# Side-chain substitutions in a nanobody against 6-carboxy-5,6,7,8-tetrahydropterin synthase

An arginine on a helix, with a long stem to lean against and a charged tip that donates hydrogen bonds, marked this site on bacterial 6-carboxy-5,6,7,8-tetrahydropterin synthase. The binder was a 117-residue nanobody. All structures and binding effects here were computed rather than measured, and could be mistaken.

Target sequence: MFELIIDTDFAAAHNLRGYKGQCENLHGHNWKVQVVLKSEKLDNLGMVIDFREAKKLIGDVTKKFDHTYLNDMEHFKAENPTTENISRMIYRELTSAMPSGIKVEKVTTWESDRCGATYFE

Starting nanobody: QLQLVESGGGLVQAGGSMRLSCAASGFTLKYASGWHRQAPGKQRELVAKITFLLTSYDDSVKGRFTISRDNTKNTVYLQMNSLKVEDTAVYYCAAVLYDDASRETYWGQGTQVTVSS

Numbering ran sequentially along each chain, with no antibody scheme. At the start, the binder's CDR2 lay against target residues including K64, M89, E93 and S96, while CDR3 reached target R92 and E121. Each step altered the current lead, the best binder design up to that point.

Step 1. The R103G variant was expected to bind more weakly than the starting design. The CDR3 arginine had only grazed target T95 and S96, yet with glycine the binder could not be placed reliably. Such faint contacts did not explain the drop, though glycine may have loosened the loop. Arginine stayed.

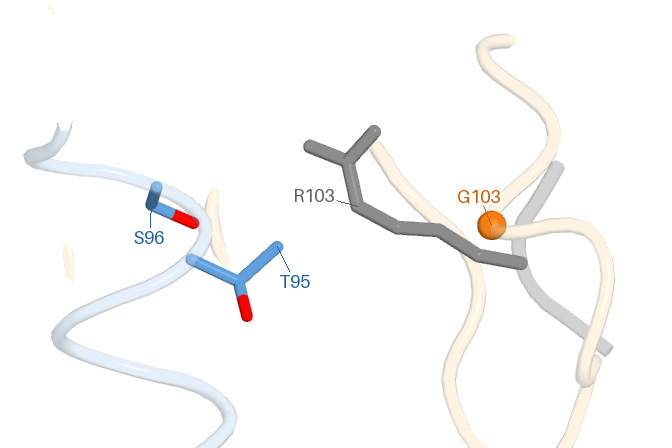
R103G laid onto the earlier pose near target T95 and S96, with the old side chain gray, the new residue orange and target residues blue. Each close-up shows one of several predicted models, with close polar atoms joined by dashes; the description keeps to bonds found in a majority of the models.

Step 2. Under S56I, interaction with the target was predicted to be strongly favoured. The CDR2 serine had made no lasting contact, whereas isoleucine rested against target A97, probably burying nonpolar surface. Hydrogen bonds also appeared from the binder's L53 backbone to target E93 and from binder R103 to target S96, while binder A101 left target E121. This variant became the current lead.

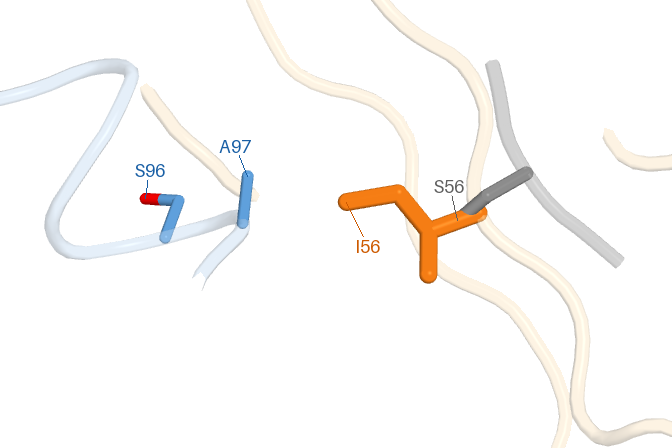
S56I beside target S96 and A97.

Step 3. It seemed that F52L left predicted affinity about where it was. Like phenylalanine, leucine in this CDR2 position lay against target H75 and M89 and bonded to E93 through its backbone, suggesting that the ring was dispensable. Binder D100 and R103 lost their hydrogen bonds at no evident net cost. The substitution was not kept.

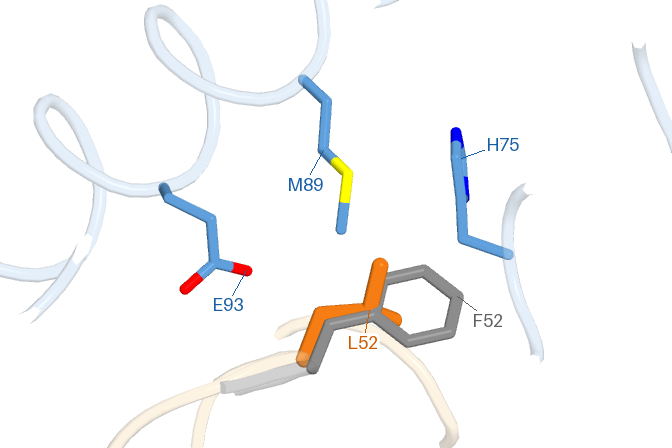
F52L with target H75, M89 and E93.

Step 4. Benchmarked against the current lead, A32E ranked far higher for predicted binding. The CDR1 alanine had scarcely reached target S96, but glutamate formed a hydrogen bond to it, and binder R103 gave up its own. Binder A101 also regained target E121. The longer side chain plausibly brought a good acceptor within range of the serine. A32E was carried forward.

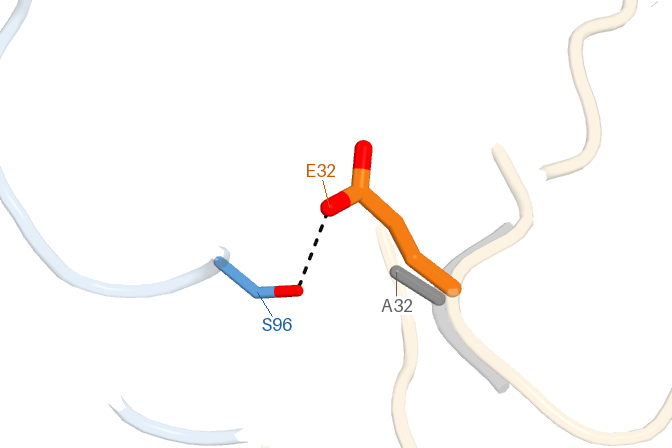
A32E next to target S96.

Step 5. With Y98D, the binder was predicted to bind far less avidly. The CDR3 tyrosine had leaned on target R92 and E121, and aspartate held neither. Binder D100 and A101 lost their contacts too, and although binder Y31 engaged target R92, binder R103 brought a like charge close to it. A broad ring apparently suited that arginine better than a short acid did, despite the opposite charges. Tyrosine was retained.

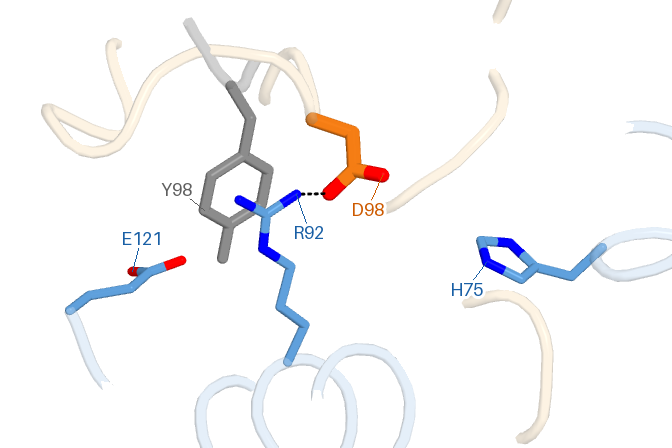
Y98D with target H75, R92 and E121.

Step 6. The variant combining F52P and A101T was expected to bind more tightly than the current lead. Proline, which lacks a backbone NH, lost the hydrogen bond to target E93 and the contact with H75, and only brushed M89 and E93. In CDR3, threonine met target E121 as alanine had. These contacts did not explain the gain, and neither substitution could be credited alone. Both were carried forward.

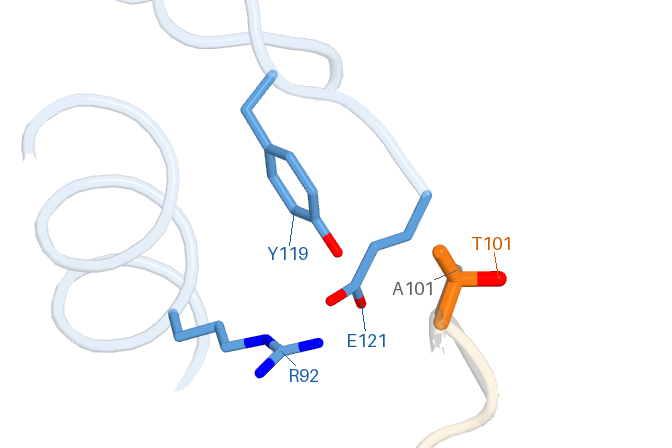
A101T among target R92, Y119 and E121.

Step 7. Under P52N and Y98Q, the modelled interaction was disfavoured. Asparagine restored the backbone bond to target E93, while glutamine stayed against target R92 and bonded to E121. Binder D100 traded its backbone bond to R92 for a salt bridge, binder R103 shifted from target T95 to S96, and binder T101 left E121. The new polar links may not have repaid the lost packing, and the pair was dropped.

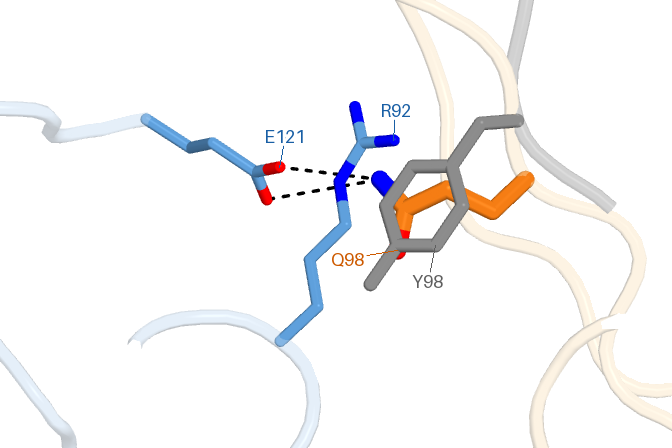
Y98Q beside target R92 and E121.

Step 8. E32D with R103P appeared to leave computed affinity much lower. Aspartate still bonded to target S96, but proline lost the arginine's contact with target T95 and merely skimmed E121. Binder L54 and T101 came away from target V61 and E121, respectively. A shorter acid, a stiffened CDR3 or both could have shifted the binder. Neither was kept.

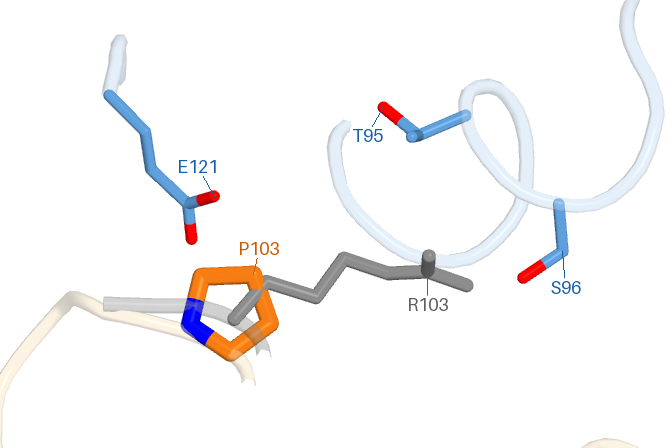
R103P with target T95, S96 and E121.

Step 9. Set against the current lead, D100S ranked about equally for predicted binding. Both residues bonded to target R92 through the CDR3 backbone, which probably explained why removing the side chain's charge mattered so little. The current lead was unchanged.

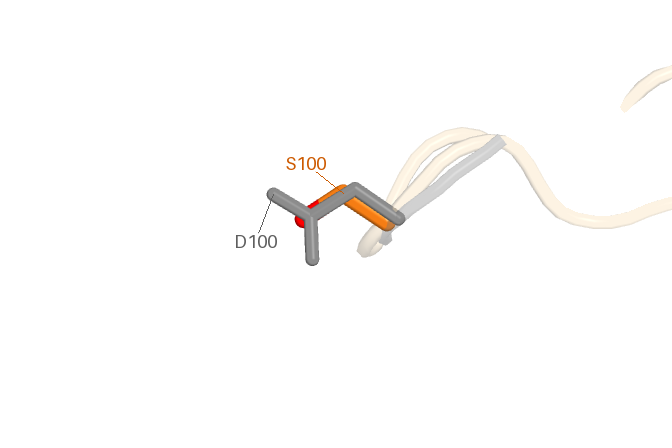
D100S, with no target residue close enough to be drawn.

Step 10. With Y31D, the binder was expected to bind much as before. The CDR1 tyrosine had made only glancing contact with target R92, and aspartate found no steady partner, so there was apparently little to lose. Tyrosine remained.

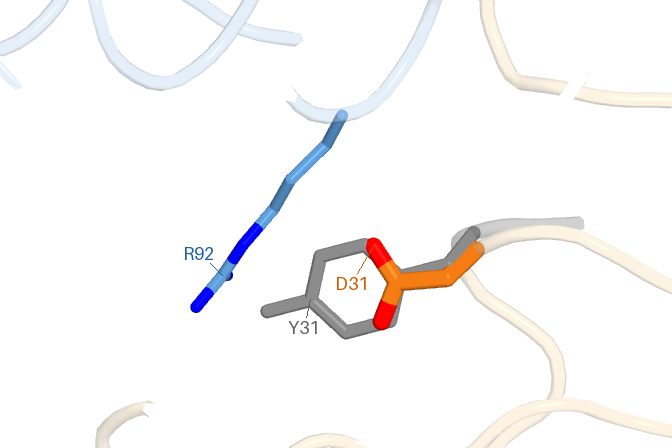
Y31D near target R92.

Step 11. The variant carrying L54K and I56V was predicted to bind far more weakly than the current lead. In CDR2, leucine had covered target D60 and V61, and isoleucine had covered A97. The variant gave no trustworthy pose, so its contacts were unknown. Lysine put a charge in place of a nonpolar group and valine shortened another, and either could have spoiled the fit. Both were discarded.

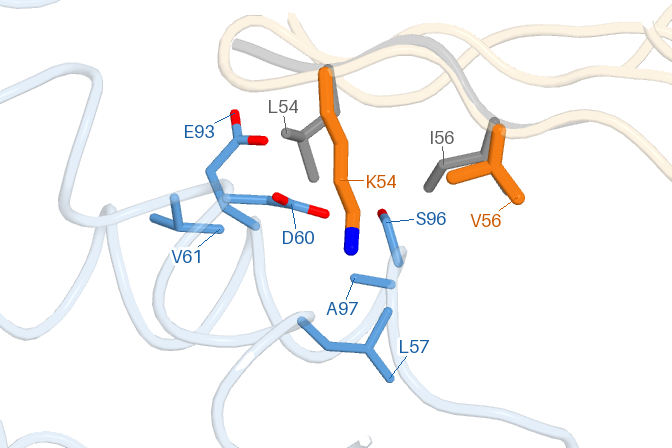
L54K and I56V laid onto the earlier pose, with target L57, D60, V61, E93, S96 and A97.

Step 12. Under K49T and P52H, both in CDR2, the computed interaction was strongly disfavoured. Lysine had lain along target S96 and bonded to its backbone, while proline had lightly touched M89 and E93. The variant's placement was uncertain. Threonine was probably too short to replace the lysine's bond, though histidine may also have contributed. The current lead stood.

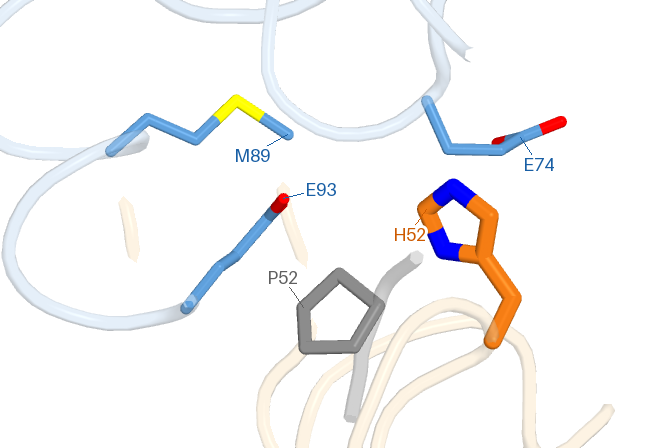
P52H with target E74, M89 and E93.

Step 13. It seemed that I56L with Y98N left predicted affinity far lower. Leucine still met target A97 and asparagine still met target R92, while binder D99 gained a backbone bond to R92 and binder T101 lost target E121. Loss of the ring fitted the pattern of steps 5 and 7, but the different branching of leucine could not be excluded. Neither was adopted.

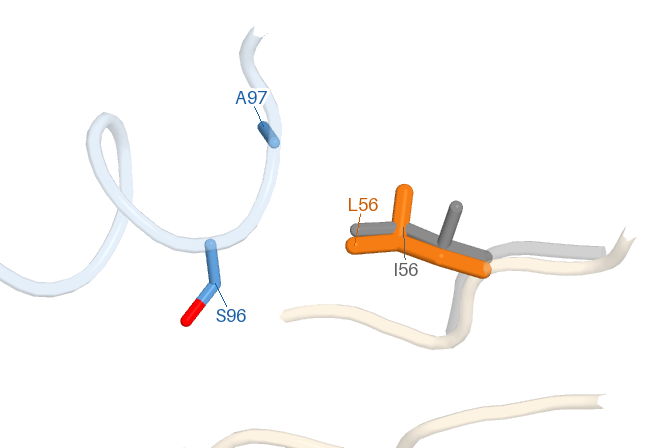
I56L beside target S96 and A97.

Step 14. Benchmarked against the current lead, E32D with R103Q ranked far lower for modelled binding. Aspartate kept the bond to target S96, but glutamine lost target T95 and found no other partner. As in step 8, binder I56 settled against S96 while contacts with target V61 and E121 disappeared. The repeat suggested that the shorter acid pulled the binder out of position, although both variants also lacked the arginine. The pair was set aside.

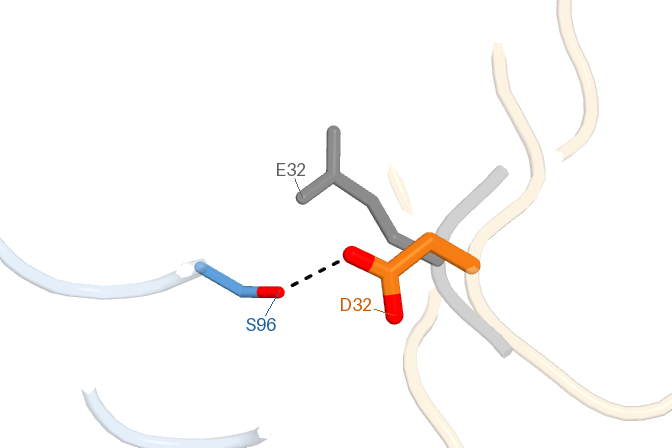
E32D next to target S96.

Step 15. With Y31Q and R103Y, the binder was predicted to bind much less avidly. Glutamine remained peripheral, near target H75 and R92. The new tyrosine gave up target T95 and hardly reached E121, which binder T101 also lost. Since position 31 had tolerated aspartate, replacing the arginine was the likelier cause, though this was not isolated. Neither substitution was kept.

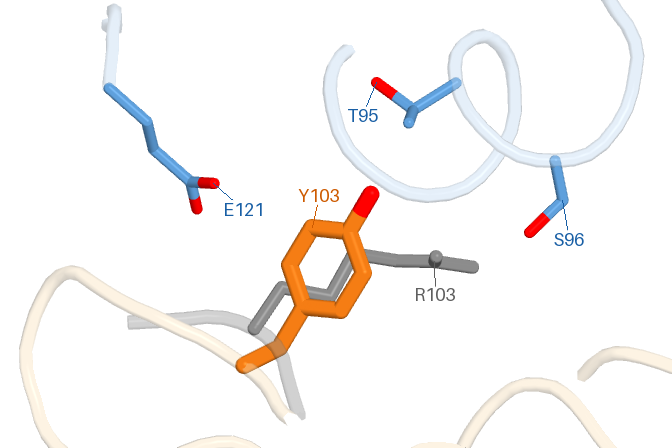
R103Y with target T95, S96 and E121.

Step 16. The T101V variant was expected to bind about as tightly as the current lead. Valine, similar in shape to threonine, rested on target E121 in its place, suggesting that the hydroxyl added little. Threonine stayed.

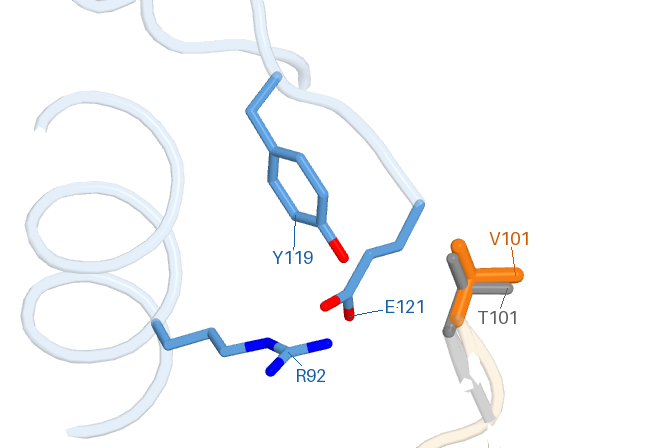
T101V among target R92, Y119 and E121.

Step 17. Under P52L, the predicted interaction was essentially unaffected. Leucine made fuller contact than proline with target H75, M89 and E93, and recovered the backbone bond to E93. Proline's rigidity may have offset its sparser contacts, and it was retained.

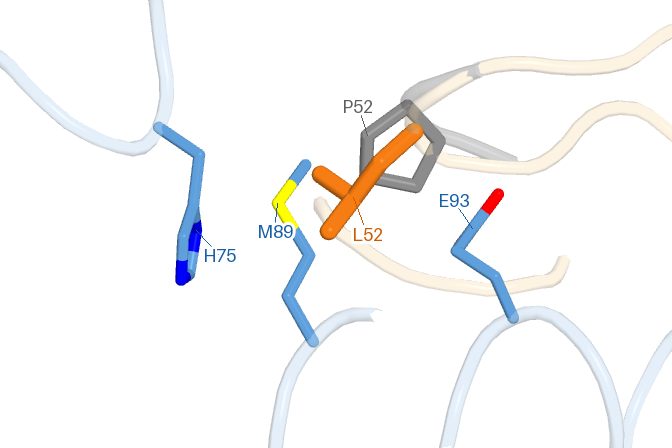
P52L with target H75, M89 and E93.

The best design overall came from step 6. It carried A32E, F52P, S56I and A101T, and ranked far above the start for predicted binding, with a confidently modelled interface.

Final nanobody: QLQLVESGGGLVQAGGSMRLSCAASGFTLKYESGWHRQAPGKQRELVAKITPLLTIYDDSVKGRFTISRDNTKNTVYLQMNSLKVEDTAVYYCAAVLYDDTSRETYWGQGTQVTVSS

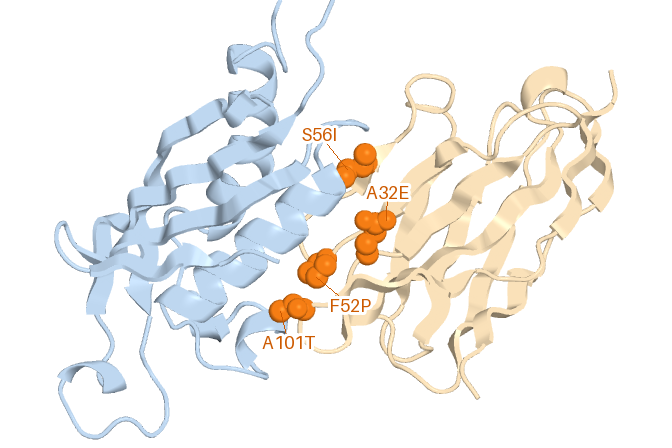
The final complex, with the target pale blue, the binder pale orange and the side chains that differ from the start as orange spheres.

The predictions favoured a nonpolar CDR2 face against the target's helices: binder L53 on target K64, F65, M89 and E93, binder L54 on D60 and V61, and isoleucine at 56 on A97. Hydrogen bonds flanked this face, from binder T51 to target E93 and from the long side chains of binder E32 and K49 to target S96. In CDR3, they favoured tyrosine at 98 against target R92 and arginine at 103 beside target T95, with threonine or valine at 101 against target E121.

Binder positions 31, 52 and 100 tolerated the single substitutions tried. By contrast, every variant that replaced binder Y98 or R103 was predicted to bind worse. Shortening binder E32 or K49, charging L54 and reshaping I56 also looked best avoided, although those warnings came only from paired substitutions.